Q: A tryptophan sits in a helix near the target's tail end, with the binder's strands and helix gathered around it. The target is an RNA polymerase sigma factor 70 region 4 type 2 domain-containing protein from Patulibacter, possibly just one domain of it.

Target sequence: MAGRERWNEQLMAREVTVDEAAALLPWPQREALALLADGELGYSEIAGITGASRGSVARTVVAARIGIADRMGGTHVADELGRECWAAAIQIAAAIDGESWAIDGRLAAHRERCPRCRAAERGLEQATRACEAWRPDPPRPGWRERTLRRCGAGGIGRST

Starting 64-residue minibinder: RRRRRKFLKRSILRDDENTYVAYVLEDPDGELWALIINMNTEDGEVIFSPLDDLSPELVEAILA

Modelled complex:
């Protein structure tokens, strides 16, 4: 594998952490995952405070978790999921989170026969455990000295 | 086991380079926490901290 660029010695000496993987997610995915994991809120509460639907929150949680697992494992499971796989993944994630979700028996058969769904399920479980077992560290150095200001109603404020 | 936190407040904050959404959450013991998400997709910061560990100026901005 002399021409194997993905095996750069420095990169192979270190695995991607859950923090590093999460930092690469779009901010709405980071928001939903943080509200779920650190806030310990349910899908309905998250939907209410973010202005989303419960269904949108569920989809965002799946996208966030599979995105984390893909980045940690160097895989592309999210890119390979079809519509039935996404529907099954939402049902699986809801079960992991203790959320009531409509059960569709056709999805159960699909889950048993589809390797992509099994990969998504493993990714969901991996990302869930990484987030629960390892909490975000305290703020980075300098956060205690940061001065942020609230955006005014109807306008964008300037920081100083 | 699920710890229940209570959502109290949402704020939008900024500095020169970034915009953040900040949530104030209360744990069952009454301690207040800030959950701060950087809305910039290339600086994927998520901070979860007791309010007591943040500067007084930042706490004032979050709670105002």
């Amino acid at each position: 594998m002399a021409g194997r660029e993905r095996w750069n010695e420095q990169l192979m000496a270190r695995e991607v952490t859950v923090d590093e993987a999460a930092a690469l997610l779009p901010w709405p995915q980071r928001e939903a995952l943080a509200l779920l994991a650190d806030g310990e809120l349910g899908y309905s509460e998250i939907a209410g405070i973010t202005g989303a639907s419960r269904g949108s929150v569920a989809r965002t949680v799946v996208a966030a978790r599979i995105g984390i697992a893909d980045r940690m494992g160097g895989t592309h499971v999210a890119d390979e999921l079809g519509r039935e796989c996404w529907a099954a993944a939402i049902q699986i994630a809801a079960a992991i989170d203790g959320e009531s979700w409509a059960i569709d028996g056709r999805l159960a058969a699909h889950r048993e026969r589809c390797p992509r769904c099994r990969a998504a399920e493993r990714g969901l479980e991996q990302a869930t455990r990484a987030c629960e077992a390892w909490r975000p560290d305290p703020p980075r150095p300098g956060w205690r000295e940061r001065t942020l200001r609230r955006c005014g109603a109807g306008g964008i404020g300037r920081s100083t | 086991r699920r710890r229940r936190r209570k959502f109290l407040k949402r704020s939008i904050l900024r500095d020169d380079e970034n915009t953040y959404v900040a949530y104030v959450l209360e744990d069952p013991d009454g301690e207040l926490w800030a959950l701060i998400i950087n809305m910039n997709t290339e600086d994927g910061e998520v901070i979860f901290s007791p309010l007591d560990d943040l500067s007084p100026e930042l706490v004032e901005a979050i709670l105002a």

How does the binder meet this site?

A: That tryptophan, target W143, touches binder Y20, I36, E45, I47 and L58. The binder's first strand pairs with target R149 and C151, its middle strands cover the helix around E31, and its arginine-rich opening loop lies by target E40. All structures and binding effects here are computed judgments of a modelled interface, not measurements.

Q: Take L13Y+R14M. Binder L13 rests against target L148 and R150, while R14 pairs backbones with R149 and touches C151. What happens?

A: The candidate scores below the starting design. Y13 only grazes the target, M14 has no lasting contact, and binder A64 loses its hydrogen bond to R150. The strand seems to loosen, though either swap could be responsible.

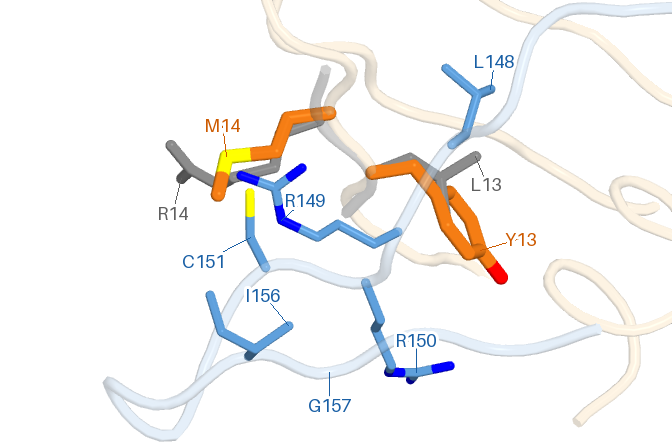
R14M and L13Y near target L148 to C151, with old side chains gray, new ones orange and target residues blue. Throughout, dashed lines are the polar contacts of just the one model drawn; the discussion ignores those that don't recur across predictions.

Q: What about F7T+V21I? Binder F7 leans on target I49, and V21 just brushes W27 and E31.

A: The predicted effect is negative. T7 still meets I49, and I21 now rests on W27, so the contacts offer little explanation. Threonine may cover the hydrophobic I49 less well than phenylalanine.

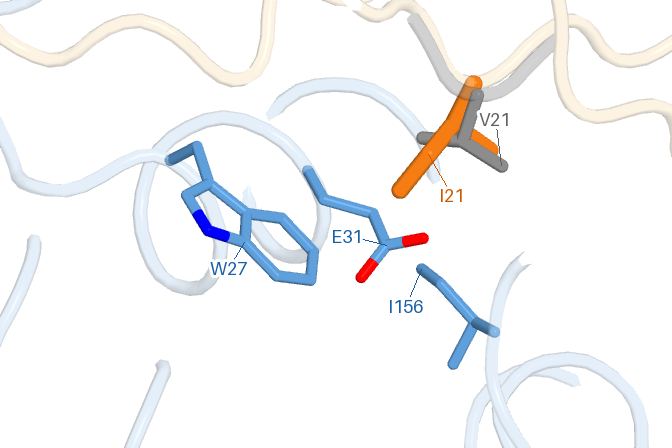
V21I beside target W27 and E31.

Q: And M39Q+A61E? Binder M39 lies against target W27, and A61 hardly reaches L148 and R150.

A: This pair is predicted to boost binding, and both swaps carry forward. Q39 keeps W27 and adds a backbone hydrogen bond to target R30, while E61 hydrogen-bonds to R150's backbone. Binder R10 gains a salt bridge with target E31, and V21 and I37 settle against W27. The added polar contacts may outweigh some lost packing, but neither swap is isolated.

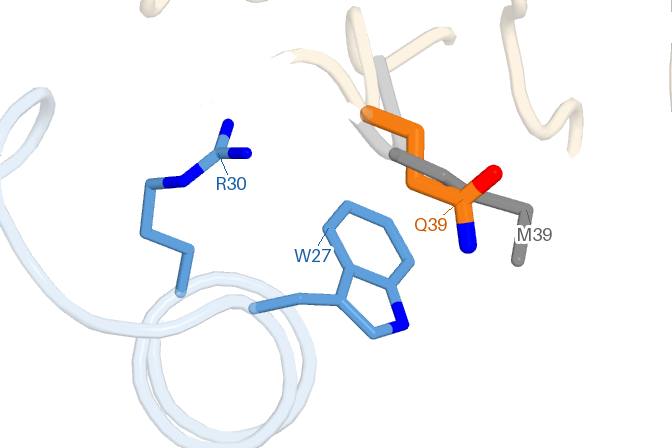
M39Q beside target W27 and R30.

Q: In L32K+I37V, binder L32 has no regular target partner, and I37 now touches W27. How does that fare?

A: It scores below the best design so far. K32 stays clear of the target, and V37 touches E31 instead of W27. The recently gained R10 salt bridge, V21 contact and Q39 hydrogen bond disappear. A shorter side chain at 37 may fit this patch less well.

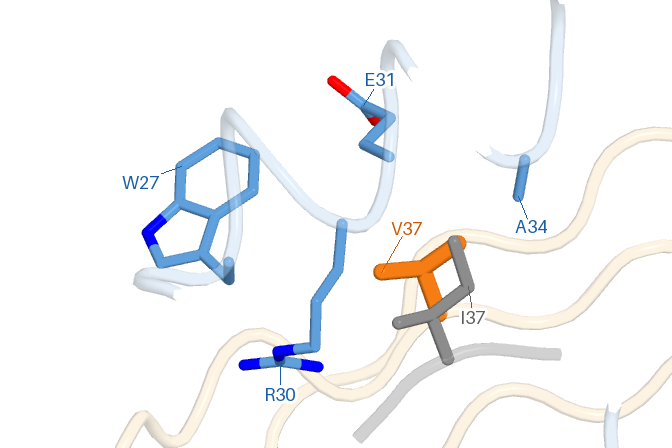
I37V among target W27, R30, E31 and A34.

Q: I37F+E45R alters that same W27 contact, along with binder E45, which forms a salt bridge with target R140 and a hydrogen bond with W143. The result?

A: The candidate is expected to be a much weaker binder, and it docks differently. F37 reaches target W27, E31 and A34, but R45 finds no partner and binder I36 leaves W143. Arginine may be repelled by target R140 and R146, although the bulky phenylalanine could also displace the binder.

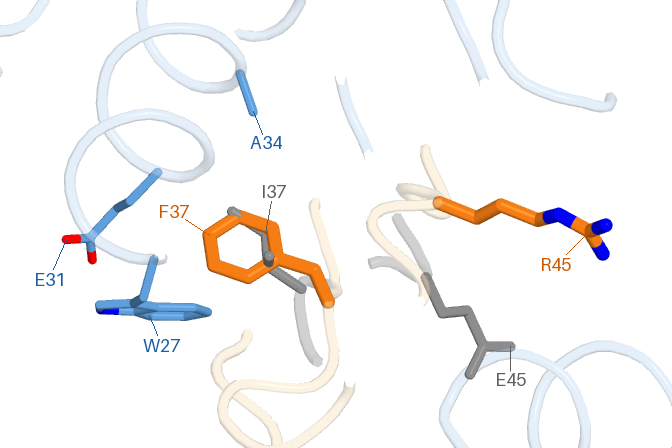
I37F and E45R with target W27, E31 and A34, the old binder overlaid on the new pose.

Q: What does R4L+L13E do? Binder R4 has a salt bridge with target E40, and L13 sits against L148 and R150.

A: The predicted effect is strongly negative. Neither new residue holds onto the target, the binder moves, and its R5 also loses the bridge to E40. Leucine cannot pair with an acid, and glutamate is a poor neighbor for the greasy L148, so both swaps plausibly cost something.

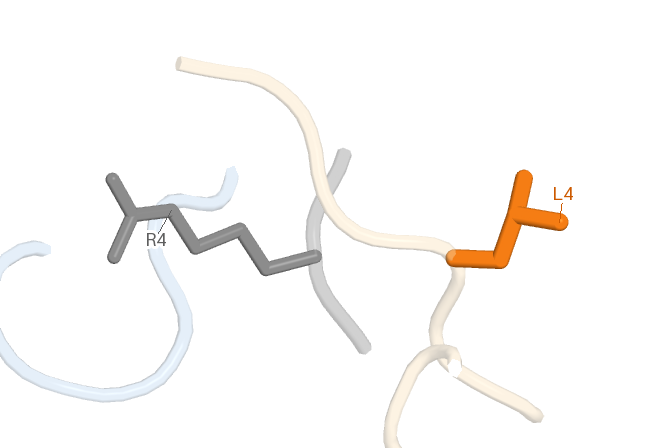
R4L, with the old binder overlaid on the new pose and no target residue close enough to draw.

Q: Consider R4N+I12W. R4 is that E40 partner, and binder I12 touches target C151 and pairs with its backbone.

A: It is predicted to diminish binding. W12 keeps the pairing and spreads over target G152 to G154, but N4 scarcely reaches E40, and binder E45 loses its bridge to R140. Extra contact with a glycine-rich, probably flexible tail may not repay the lost charge pairs.

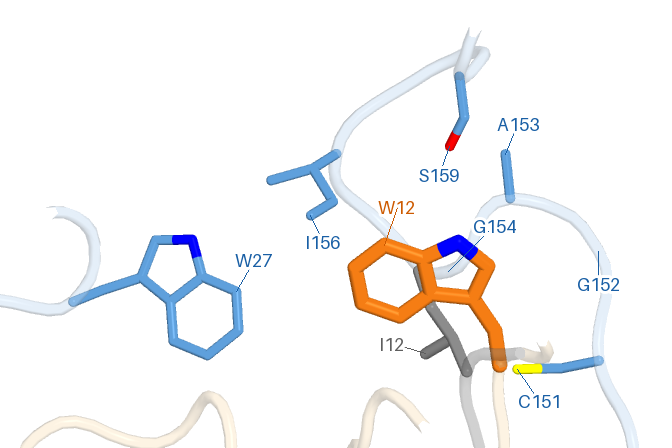
I12W near target W27 and C151 to G154.

Q: With L25Y+E45M, what becomes of binder L25's contact with target G39, and E45's bonds to R140 and W143?

A: The candidate scores far below the best design so far. Y25 reaches target G39 and L41, and M45 lies against W143 without the polar bonds. The binder repositions, taking Y20 and L58 off target L148. Added bulk at 25 or lost polarity at 45 could drive this.

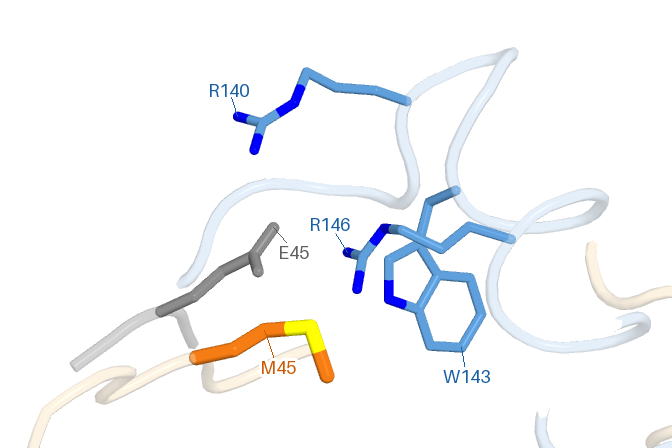
E45M beside target R140, W143 and R146.

Q: How about R5K+L35Y? Binder R5 bonds to target D38's backbone and bridges to E40, while binder L35 nestles against target A34, L35 and D38.

A: Expect a much weaker binder. K5 moves its salt bridge to D38, and Y35 hydrogen-bonds to D38 but leaves target A34 and L35. Binder V21 and I37 also come off W27. Tyrosine may be too large and polar for the leucine's hydrophobic seat.

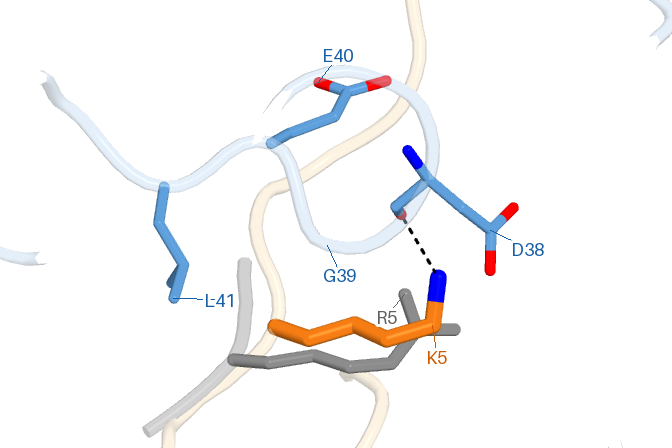
R5K alongside target D38 to L41.

Q: L25F+Q39P changes the residue touching target G39 and the one that meets W27 and R30. What is predicted?

A: Binding is predicted to diminish sharply. P39 keeps glutamine's contacts, and F25 extends to target L41, yet the binder shifts and loses its Y20 contact with L148, I36 contact with W143 and E45 bridge to R140. The resemblance to the L25Y candidate suggests a ring at 25 pushes the binder askew, though both came with other swaps.

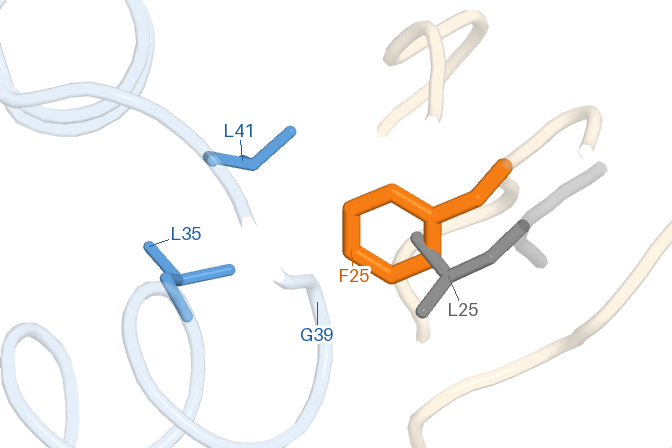
L25F near target L35, G39 and L41.

Q: And E45Q+F48G? Binder E45 bonds to target R140 and W143, and F48 rests on P136.

A: The predicted effect is about neutral, so neither swap is kept. Q45 hydrogen-bonds to target D137, and G48 pairs with its backbone. The binder moves and Y20 and L58 leave L148, but the new bonds may compensate. The R140 salt bridge therefore looks replaceable, at least in this combination.

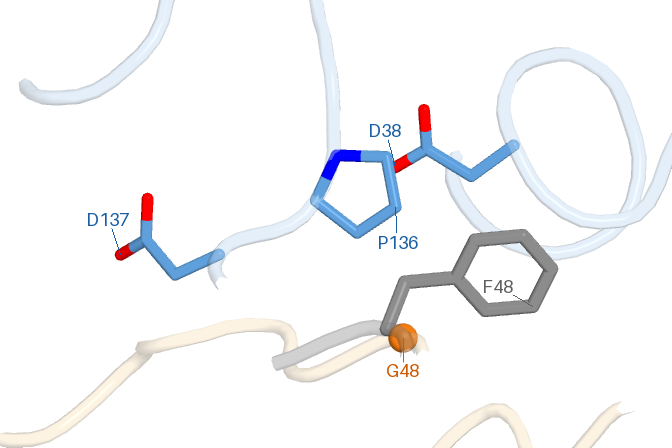
F48G near target D38, P136 and D137.

Q: What of E45P+S55P? Besides E45's bonds to target R140 and W143, this involves binder S55, which touches R144.

A: Here the predicted effect is negative. Neither proline keeps a target contact, and the binder reseats, losing some packing against W134, W143 and L148. Proline restricts the backbone and cannot donate a hydrogen bond, which may distort these loops.

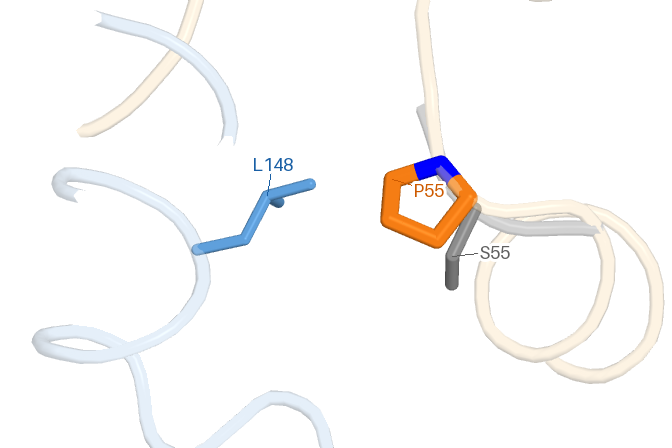
S55P with target L148, the old binder overlaid on the new pose.

Q: In R14E+N40D, binder R14 pairs with target R149's backbone and touches C151, and N40 only skims R30. Does anything change?

A: It scores level with the best design so far, which stands. E14 merely grazes the target's tail, and D40 remains marginal to R30. The contacts do not explain why the lost pairing goes unpunished, though acids may suit these arginine-rich surroundings.

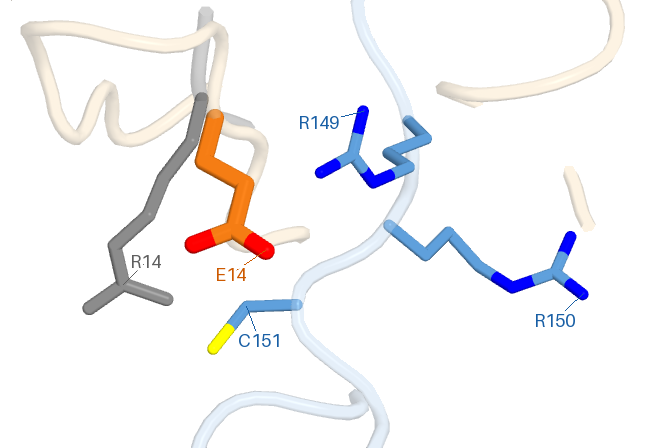
R14E beside target R149, R150 and C151.

Q: What about Q39K+E61A? Binder Q39 meets target W27 and R30, and E61 bonds to R150's backbone.

A: Predicted binding is essentially unchanged, and the swaps are not adopted. K39 reproduces glutamine's contacts, while A61 gives up the hydrogen bond. That bond seems dispensable, unless lysine makes up for it.

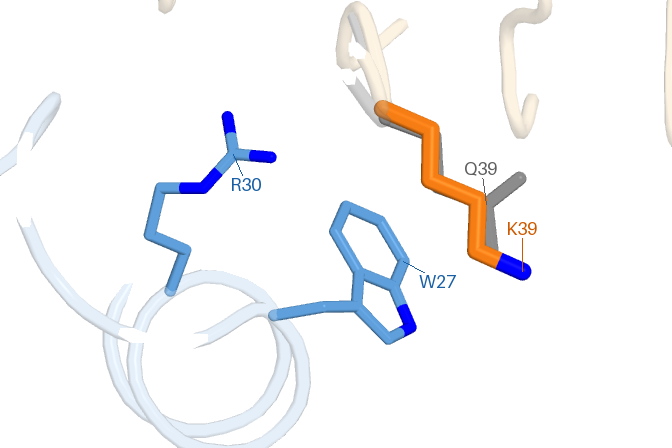
Q39K beside target W27 and R30.

Q: Take L13F+Y23L. Binder L13 touches target L148 and R150, while Y23 covers target E31, L35 and I49 and hydrogen-bonds to E31.

A: The predicted effect is negative and large. In the altered pose, F13 lands on target W143, L23 retains only target L35, and binder Y20 leaves L148. Leucine probably cannot span the ring's patch, and position 13 has yet to do well with any replacement.

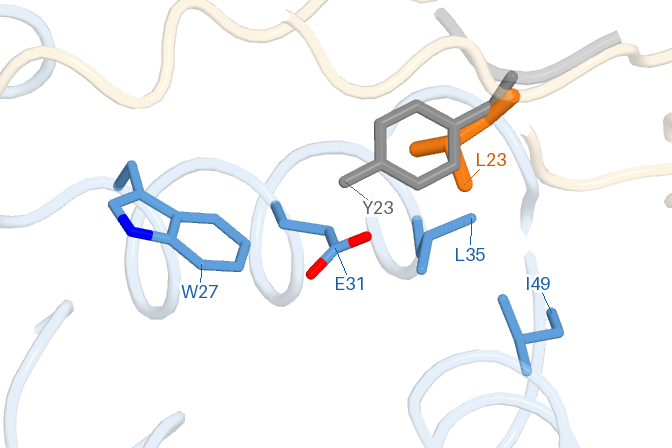
Y23L among target W27, E31, L35 and I49.

Q: How does R5K+T41D fare? Binder R5 engages target D38 and E40, and T41 lies at the fringe of A23 and R30.

A: It is expected to be a stronger binder, and both swaps carry forward. K5 keeps arginine's bonds and touches target G39. D41 lies against target P26 and W27, hydrogen-bonds to W27's backbone and forms a salt bridge with R30. Binder R10 loses its bridge, and V21 and I37 leave W27. The new acid is the likelier cause, though it is never tested alone. Since K5 appears here too, the earlier R5K+L35Y loss points more toward the tyrosine.

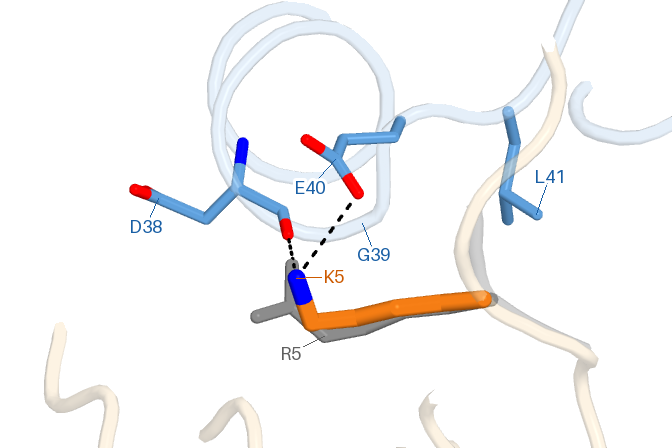
R5K next to target D38, G39, E40 and L41.

Q: And R14E+Y23F? Binder R14 pairs with target R149 and touches C151, while Y23 bonds to E31 and covers target L35 and I49.

A: The candidate scores on a par with the best design so far and does not replace it. E14 keeps the pairing and, like binder D16, gains a salt bridge with R149. F23 loses the hydrogen bond but covers the same patch. The ring may matter more than the hydroxyl, or the new bridges may offset its loss.

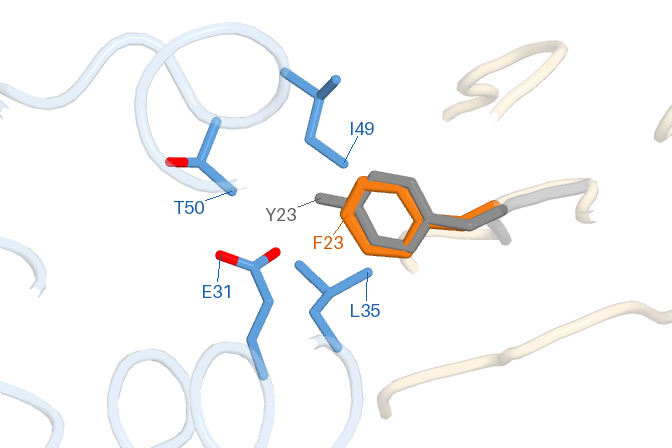
Y23F among target E31, L35, I49 and T50.

Q: Which design is best overall?

A: The one carrying R5K+M39Q+T41D+A61E. It scores far above the start, with a confidently predicted interface.

Its sequence: RRRRKKFLKRSILRDDENTYVAYVLEDPDGELWALIINQNDEDGEVIFSPLDDLSPELVEEILA

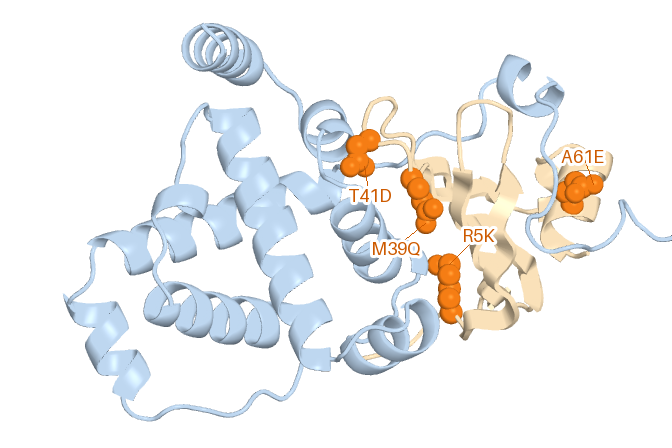
The whole final complex, target pale blue and binder pale orange, with side chains that differ from the start as orange spheres.

Q: So what does this target want from a binder?

A: The predictions favor a hydrophobic cradle for target W143 and L148, built from binder L13, Y20, I36, I47 and L58, with the first strand paired along target R149 to C151. Against the target's helices they favor an aromatic ring at binder 23, leucine at 35 and isoleucine at 37. Charges do best matched locally: basic residues at binder 4 and 5 for target E40, an acid at 41 for R30, and glutamate at 45 near R140 and R146, where glutamine may also serve. Binder 14 tolerates glutamate, and 39 tolerates lysine.

Because the swaps come in pairs, the warnings are inferences. The predictions discourage rings at binder 13, 25, 35 and 37, an acid at 13, an uncharged residue at 4, arginine or methionine at 45, and prolines in the contact loops.